The surface this nanobody covers on its target, a YCII-related domain-containing protein from the Terrabacteria group, combines an acidic helix, a pair of exposed hydrophobic side chains and several arginines.

Target sequence: MDLESFELVLLRRPADAPDYPDEELERIQSEHLAYHDRLRKSGEVATNGPVVGQPDPSLRGLTFYRTGSVERSRQLAEADPAVLAGRLAVDIMTWYCPPGTMSLPGTAVTLP

Starting nanobody: EVQLVESGGGLVQAGGSLRLSCVASGISLINSVAAWYRQPPGNERDWVATIFRGVTFYADSVKGRFTVSRDNAKNTLYLQMNSLEPEDTATYYCWDQWRDIWGQGTLVTVSS

Modelled complex:
Amino acid sequence: MDLESFELVLLRRPADAPDYPDEELERIQSEHLAYHDRLRKSGEVATNGPVVGQPDPSLRGLTFYRTGSVERSRQLAEADPAVLAGRLAVDIMTWYCPPGTMSLPGTAVTLP
Amino acid sequence: EVQLVESGGGLVQAGGSLRLSCVASGISLINSVAAWYRQPPGNERDWVATIFRGVTFYADSVKGRFTVSRDNAKNTLYLQMNSLEPEDTATYYCWDQWRDIWGQGTLVTVSS
């Protein structure tokens, strides 16, 4: 079976996330959005976005990386200004899908 | 101190209506992501509705019957619940994503 893989990041609000003044929270959010915009434009992120309706509200967003390396994608995810500020935390895993599912290709994988 | 306080719950017959309120103090709900969740007796907390940057989202089970809205002058989130069904019986909680704050809940009981 032919598949593609991506490095899937779940962005979560940690229970101990620090509180900031509203102006600083807005600045962190703006930098976070700009960071993901740059990664989409560079092609390192295939797509990303927030979630609603999740049963666990600590889950805030998904980012699909296409670097081909979980370690590289973790480094990029952990450099997110919102993660550096402690407002989000990273869970990372490998996600498999049929080829051509995403607008940018992942890593080609052939399963037995 | 930051608080969310829900009110407006009560006993209502099936087909009836209720409006829930969630008053915020110590934070501003303006431009905040805010949501209603509910916890049916003996069950997990379920998402109901979200308001995000003036856009509203609803769980399929309540779409067309419930309306979430916000009054910025009163710093209040509302949930208008129409055509209530026994399955809507739950404790309803408001949630503010910006500060990750929950209210204490208000009980809604819908009798057949």

Numbering runs sequentially along each chain, without an antibody scheme. Nothing here is measured: all structures and effects on binding are computed.

At the outset, the binder's CDR3 loop sets Trp98 against the helix, Arg99 beside target Asp19 and Asp22, and Asp100 beside target Arg60. Binder Phe57 rests on target Val52. Each step makes replacements in the incumbent, the best binder so far.

## Step 1

Does p.Val33Ile/p.Ala34Val/p.Arg99Lys help, hurt or make no difference?

Prediction: It helps, and becomes the incumbent. The longer Ile33 reaches target Pro50 and Val52, plausibly burying more hydrophobic surface, while Val34 makes no lasting contact. Lys99 gives up target Asp19 and Tyr20, pairs with Asp22 and Glu26, and hydrogen-bonds through its backbone to Arg87. Binder Gln97 gains a hydrogen bond to the target's Val51 backbone.

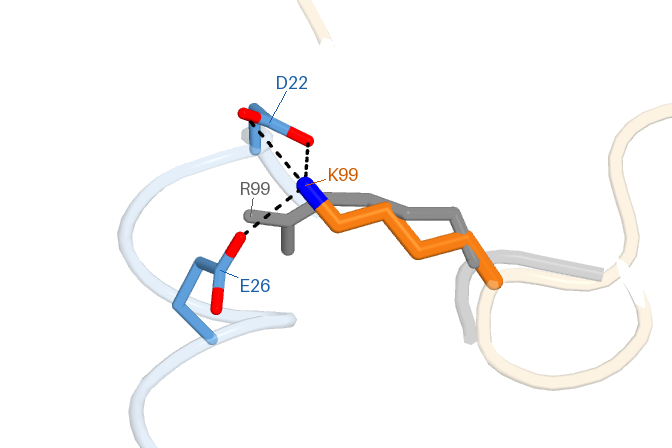
The p.Arg99Lys site, with the old side chain gray, the new one orange, and target Asp22 and Glu26 blue. Throughout, dashed lines are the polar contacts of just the one model drawn; some don't hold up in repeat predictions, and the text doesn't count them.

## Step 2

Should we consider p.Ile27Leu/p.Phe52Tyr/p.Asp100Glu a downgrade from the incumbent?

Prediction: Yes, a large one. The binder cannot be placed reliably, leaving only the old contacts to reason from. Its Asp100 forms salt bridges with target Arg13 and Arg60; glutamate keeps the charge but may be too long to fit there.

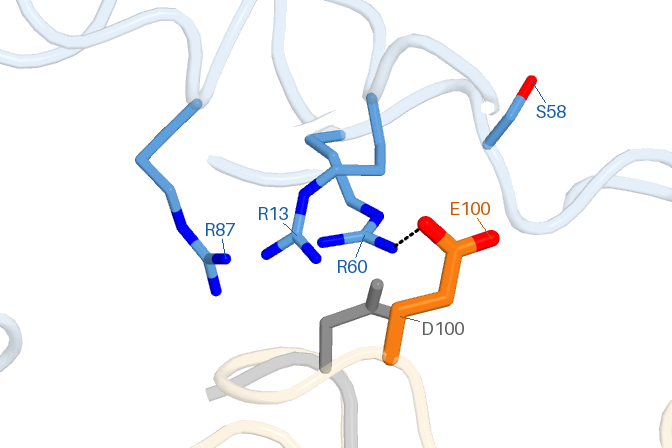
The p.Asp100Glu site beside target Arg13 and Arg60.

## Step 3

Does p.Phe57Ala/p.Gln97Gly/p.Trp98Asn strengthen the binder's hold?

Prediction: No, binding gets much weaker, and no dependable arrangement emerges. The replacements remove side chains that meet target Val52, Arg60 and Gln29, respectively, so the binder probably loses support across the site.

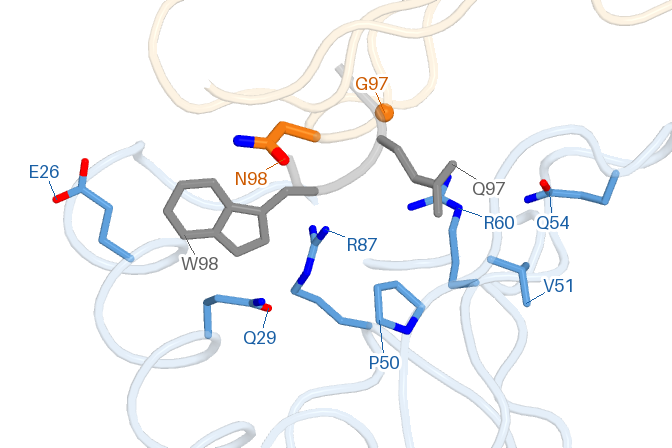
The p.Gln97Gly/p.Trp98Asn sites with target Gln29, Val51 and Arg60.

## Step 4

What is your verdict on p.Gly26Ser/p.Trp98Phe/p.Lys99Asn: a help, a hindrance or neither?

Prediction: A hindrance. Phe98 makes a backbone hydrogen bond to target Arg87 but loses tryptophan's contacts with Glu26 and Gln29. Neutral Asn99 forfeits the salt bridges and only grazes target Leu25. Either loss could loosen the grip on the helix; Ser26 stays peripheral.

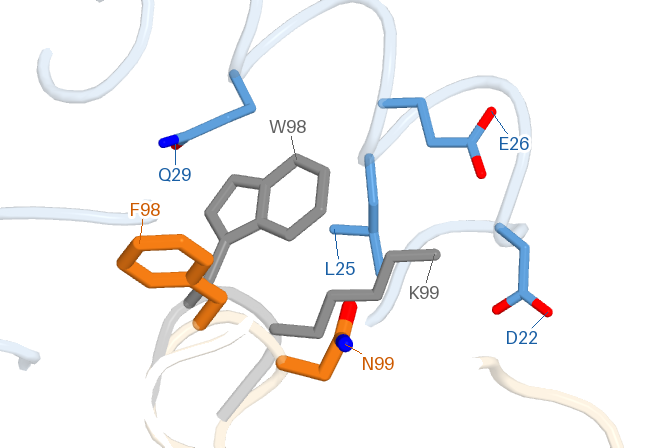
The p.Trp98Phe/p.Lys99Asn sites with target Asp22, Glu26 and Gln29.

## Step 5

What happens to binding if we go with p.Ile27Leu/p.Ile33Val/p.Phe57Leu?

Prediction: It weakens greatly, and the binder's placement becomes uncertain. Shrinking binder residues 33 and 57 may uncover target Pro50 and Val52. Yet the starting design docks with Val33, so that reversal alone is an unlikely explanation.

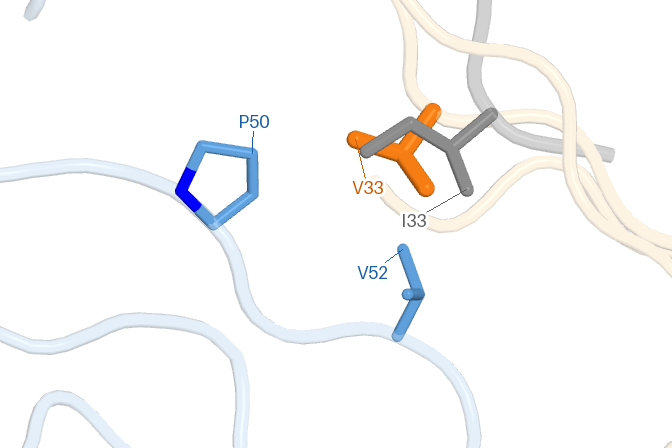
The p.Ile33Val site beside target Pro50 and Val52.

## Step 6

How would you rate p.Gly26Gln/p.Ile27Thr/p.Ile33Ser: helpful, harmful or neutral?

Prediction: Very harmful, with no trustworthy complex. The incumbent's residues 26 and 27 merely brush target Asp22, whereas its Ile33 lies against target Pro50 and Val52. A small polar serine is presumably a poor partner for those nonpolar side chains.

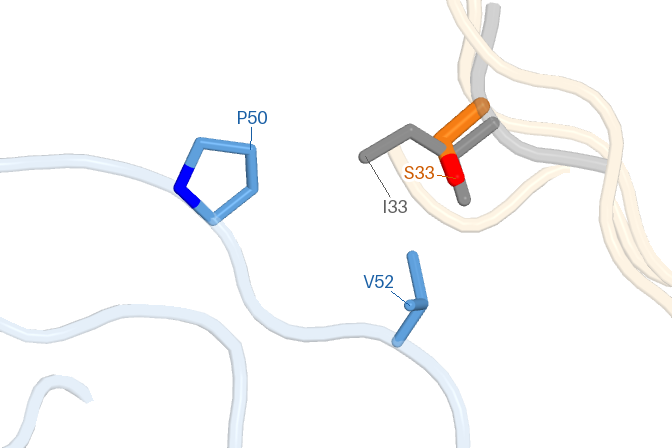
The p.Ile33Ser site beside target Pro50 and Val52.

## Step 7

Is p.Thr50Ser/p.Phe52Leu/p.Arg53Lys a downgrade?

Prediction: No, an upgrade, and all three replacements are kept. Leu52 settles against target Pro50 and Val52, where phenylalanine had no stable contact, suggesting that shape matters more than bulk. Ser50 retains the contact with target Val52, and Lys53 stays uninvolved. The gain comes despite binder Trp98 losing its contact with target Glu26.

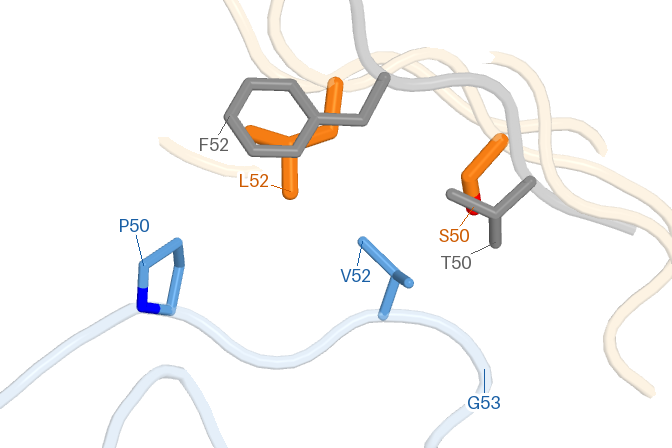
The p.Thr50Ser/p.Phe52Leu sites with target Pro50, Val52 and Gly53.

## Step 8

Does p.Ser50Leu/p.Phe57Ser/p.Asp100Glu tighten the grip on the target?

Prediction: No, it loosens greatly, and the docking is unresolved. Beside target Val52, Leu50 may crowd the interface while Ser57 withdraws an aromatic ring. Glu100 again lengthens the acid facing the target's arginines. These effects cannot be separated.

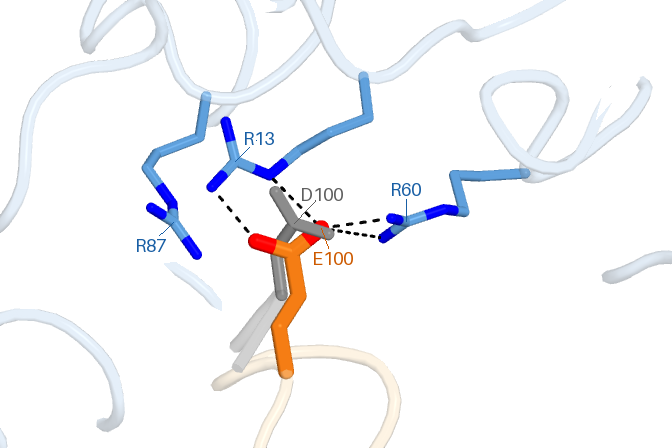
The p.Asp100Glu site among target Arg13, Arg60 and Arg87.

## Step 9

Would you call p.Asn31Gly/p.Ser32Asp/p.Val55Leu a help, a hindrance or neither?

Prediction: A help, giving a new incumbent. The local contacts do not explain it: Gly31 and Leu55 have no steady partner, and Asp32 sits near the like charge of target Glu26. The benefit may be indirect, since binder Trp98 now nestles against target Arg87 and Leu88, although binder Leu52 leaves target Pro50.

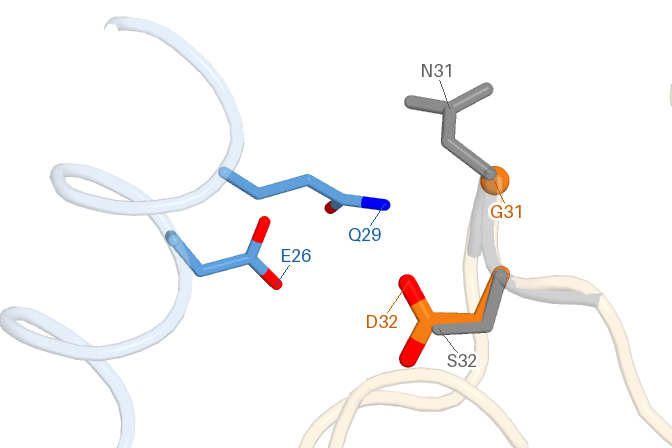
The p.Asn31Gly/p.Ser32Asp sites with target Glu26 and Gln29.

## Step 10

What does p.Ile27Pro/p.Leu52Ser/p.Gln97Gly do to binding?

Prediction: It gets much weaker, and the binder shifts. Pro27 only skims target Asp22, and Ser52 lets go of target Val52. Gly97 makes backbone hydrogen bonds to target Arg13 and Arg60 but lacks the side chain that reached Val51. Binder Ile33 and Ser50 also disengage, and new contacts around the helix apparently cannot compensate.

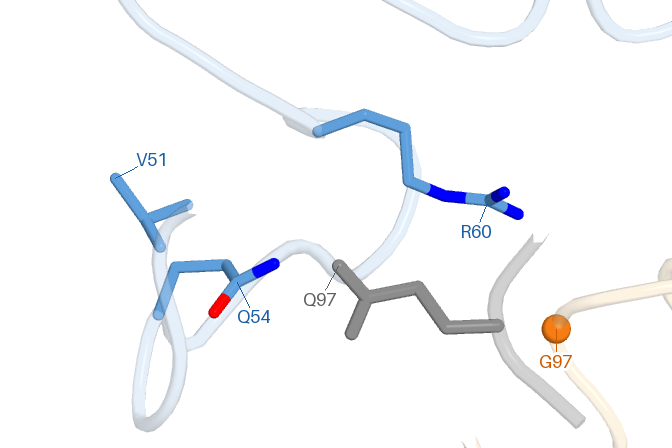
The p.Gln97Gly site with target Val51, Gln54 and Arg60.

## Step 11

Does p.Asp32Tyr/p.Trp98Tyr/p.Asp100Val help, hurt or change nothing?

Prediction: It hurts badly, leaving no credible placement. The incumbent's Trp98 lies among target Ile28, Gln29, Ala82, Arg87 and Leu88 and hydrogen-bonds to the Leu25 backbone. Tyrosine probably cannot reproduce that fit, and Val100 cannot form salt bridges. Any relief from removing the binder's Asp32 charge is outweighed.

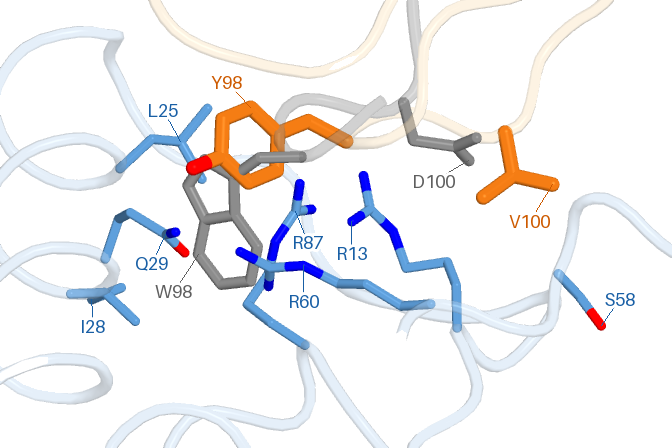
The p.Trp98Tyr/p.Asp100Val sites with target Arg13, Leu25, Gln29 and Arg60.

## Step 12

Should p.Ser28Thr/p.Trp98Arg/p.Lys99Arg count as a downgrade?

Prediction: Yes, a downgrade. Arg98 gains a salt bridge to target Glu26, which seems a poor exchange for tryptophan's broad packing. Arg99 returns to target Asp19 and Tyr20 while holding Asp22, and Thr28 loses serine's backbone hydrogen bond to that same Asp22.

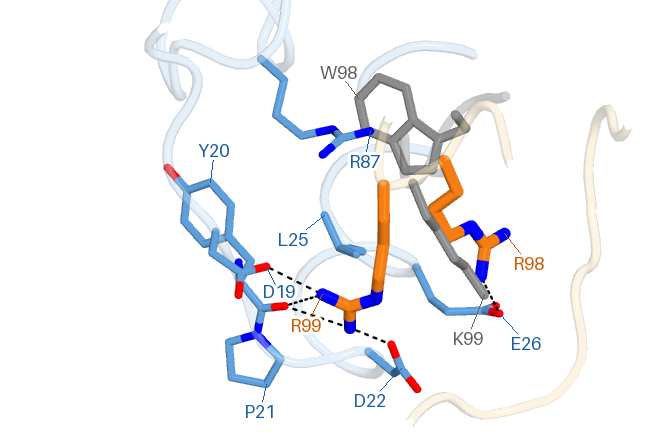
The p.Trp98Arg/p.Lys99Arg sites with target Asp19, Asp22 and Glu26.

## Step 13

Does p.Leu52Trp/p.Phe57Leu/p.Asp100Asn make the binder hold more firmly?

Prediction: No, far less firmly. Asn100 still touches target Arg13 and hydrogen-bonds to Arg60, but the salt bridges vanish, suggesting a role for charge. Other causes are possible: Trp52 trades target Val52 for Pro50, Leu57 offers target Val52 a smaller surface, and binder Trp98 loses its packing against target Arg87 and Leu88.

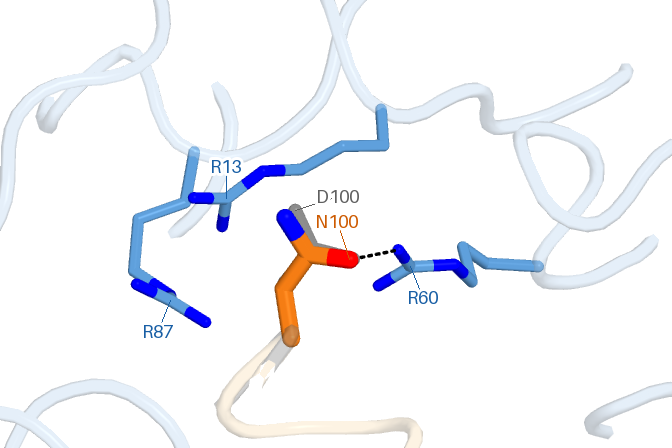
The p.Asp100Asn site among target Arg13, Arg60 and Arg87.

## Step 14

Is p.Ile27His/p.Ser50Tyr/p.Trp98Thr a help, a hindrance or neither?

Prediction: A severe hindrance, with the binder's position left in doubt. Thr98 is probably too small to span the space between the target's helix and Leu88, while Tyr50 may be too bulky beside target Val52.

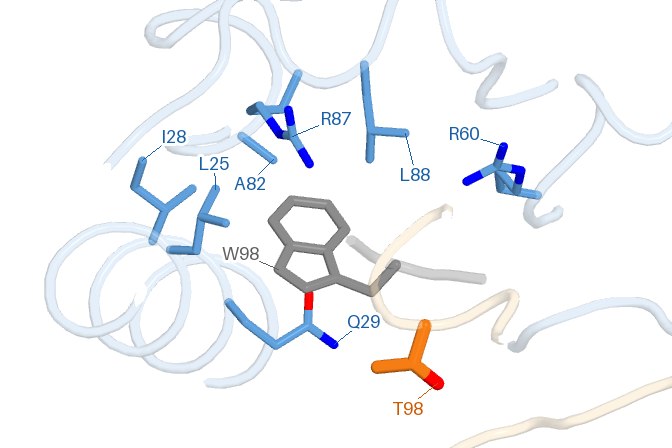
The p.Trp98Thr site with target Ile28, Gln29, Ala82 and Leu88.

## Step 15

How does binding respond to p.Ser28Arg/p.Trp98Tyr/p.Asp100Gln?

Prediction: It falls sharply, and no reliable complex forms. As in step 11, a smaller ring at binder position 98 accompanies a neutral residue at 100, likely costing both packing and charge pairing. Arg28 might also disturb the backbone bond to target Asp22.

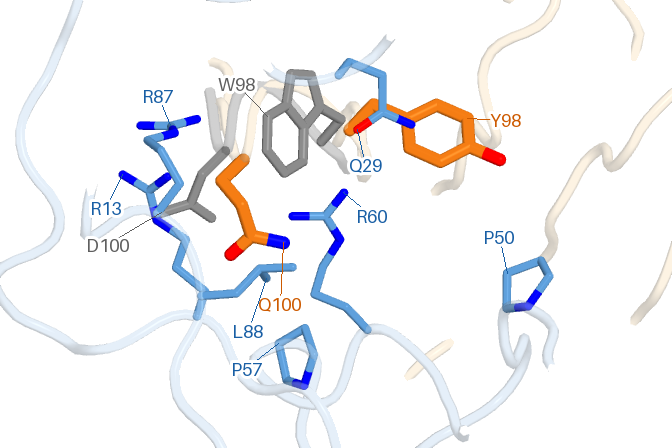
The p.Trp98Tyr/p.Asp100Gln sites with target Arg13, Gln29, Arg60 and Leu88.

## Step 16

How do you rate p.Ile27Gln/p.Trp98Leu/p.Asp100Tyr: helpful, harmful or neutral?

Prediction: Very harmful. Gln27 still meets target Asp22, but Leu98's packing is confined to target Gln29. Tyr100 lies against target Arg13, Pro57 and Ser58 without salt bridges, and binder Trp95 and Gln97 stop pressing on target Arg60. Added bulk appears to be no substitute for the acid.

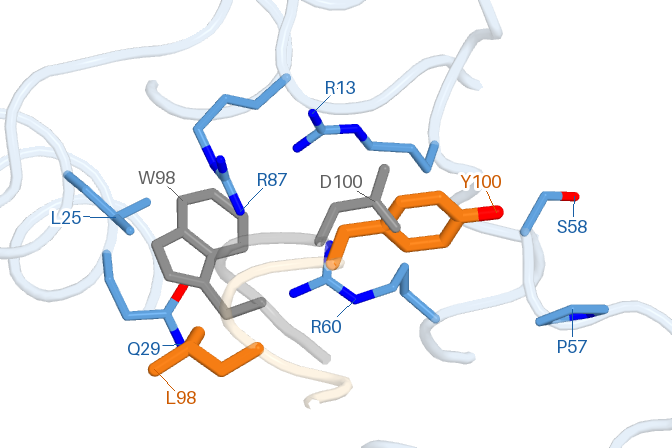
The p.Trp98Leu/p.Asp100Tyr sites with target Arg13, Gln29, Pro57 and Arg60.

## Step 17

Would p.Phe57Tyr/p.Lys99Tyr/p.Asp100Gly be a downgrade?

Prediction: Yes, a steep one, without a convincing docked structure. The binder loses both the positive charge facing target Asp22 and Glu26 and the negative charge facing Arg13 and Arg60, which together may orient CDR3.

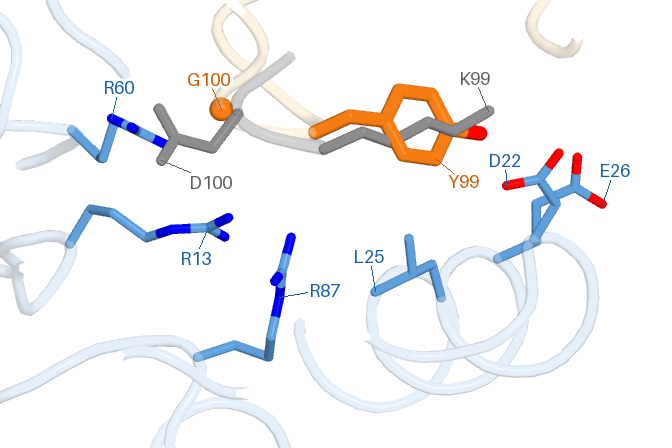
The p.Lys99Tyr/p.Asp100Gly sites with target Arg13, Asp22, Glu26 and Arg60.

## Step 18

Does p.Ile27Phe/p.Trp98His/p.Lys99Tyr strengthen binding?

Prediction: No, it weakens greatly. Phe27 loses touch with target Asp22. His98 reaches target Leu25 and Gln29 but not Ile28, Ala82 or Leu88. Tyr99 hydrogen-bonds to target Asp22, probably a weak stand-in for lysine's salt bridges.

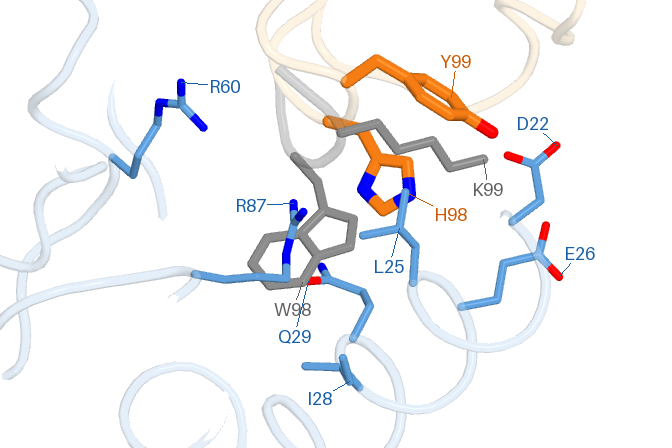
The p.Trp98His/p.Lys99Tyr sites with target Asp22, Leu25, Glu26 and Gln29.

## What the target asks of a binder

The best design is the incumbent from step 9, which also carries the replacements of steps 1 and 7. It is predicted to bind far better than the start, with a confidently modelled interface.

Its sequence: EVQLVESGGGLVQAGGSLRLSCVASGISLIGDIVAWYRQPPGNERDWVASILKGLTFYADSVKGRFTVSRDNAKNTLYLQMNSLEPEDTATYYCWDQWKDIWGQGTLVTVSS

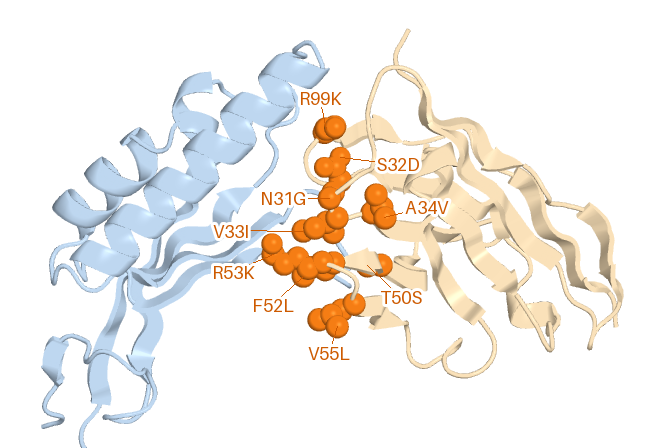
The whole complex, with the target pale blue, the binder pale orange and side chains that differ from the start as orange spheres.

Because replacements always come in groups, the lessons for single positions are inferences. In CDR3, the predictions favor Gln97 reaching the target's Val51 backbone, the large ring of Trp98 between the target's helix and Leu88, positive Lys99 at target Asp22 and Glu26, and short, negative Asp100 at target Arg13 and Arg60.

Around target Pro50 and Val52, they favor a binder with aliphatic Ile33 and Leu52, small Ser50 and aromatic Phe57. Binder Ile27 and Ser28 hold the edge at target Asp22. Binder Tyr37, Trp47, Trp95 and Trp102 cover the target from Gly53 to Arg60, though no step tests them.

The predictions argue against enlarging binder position 50, making 33 or 52 polar, or neutralizing 99 or 100. Even conservative changes deserve caution: every variant that replaces the binder's Ile27, Phe57, Trp98 or Asp100 is predicted to bind less well.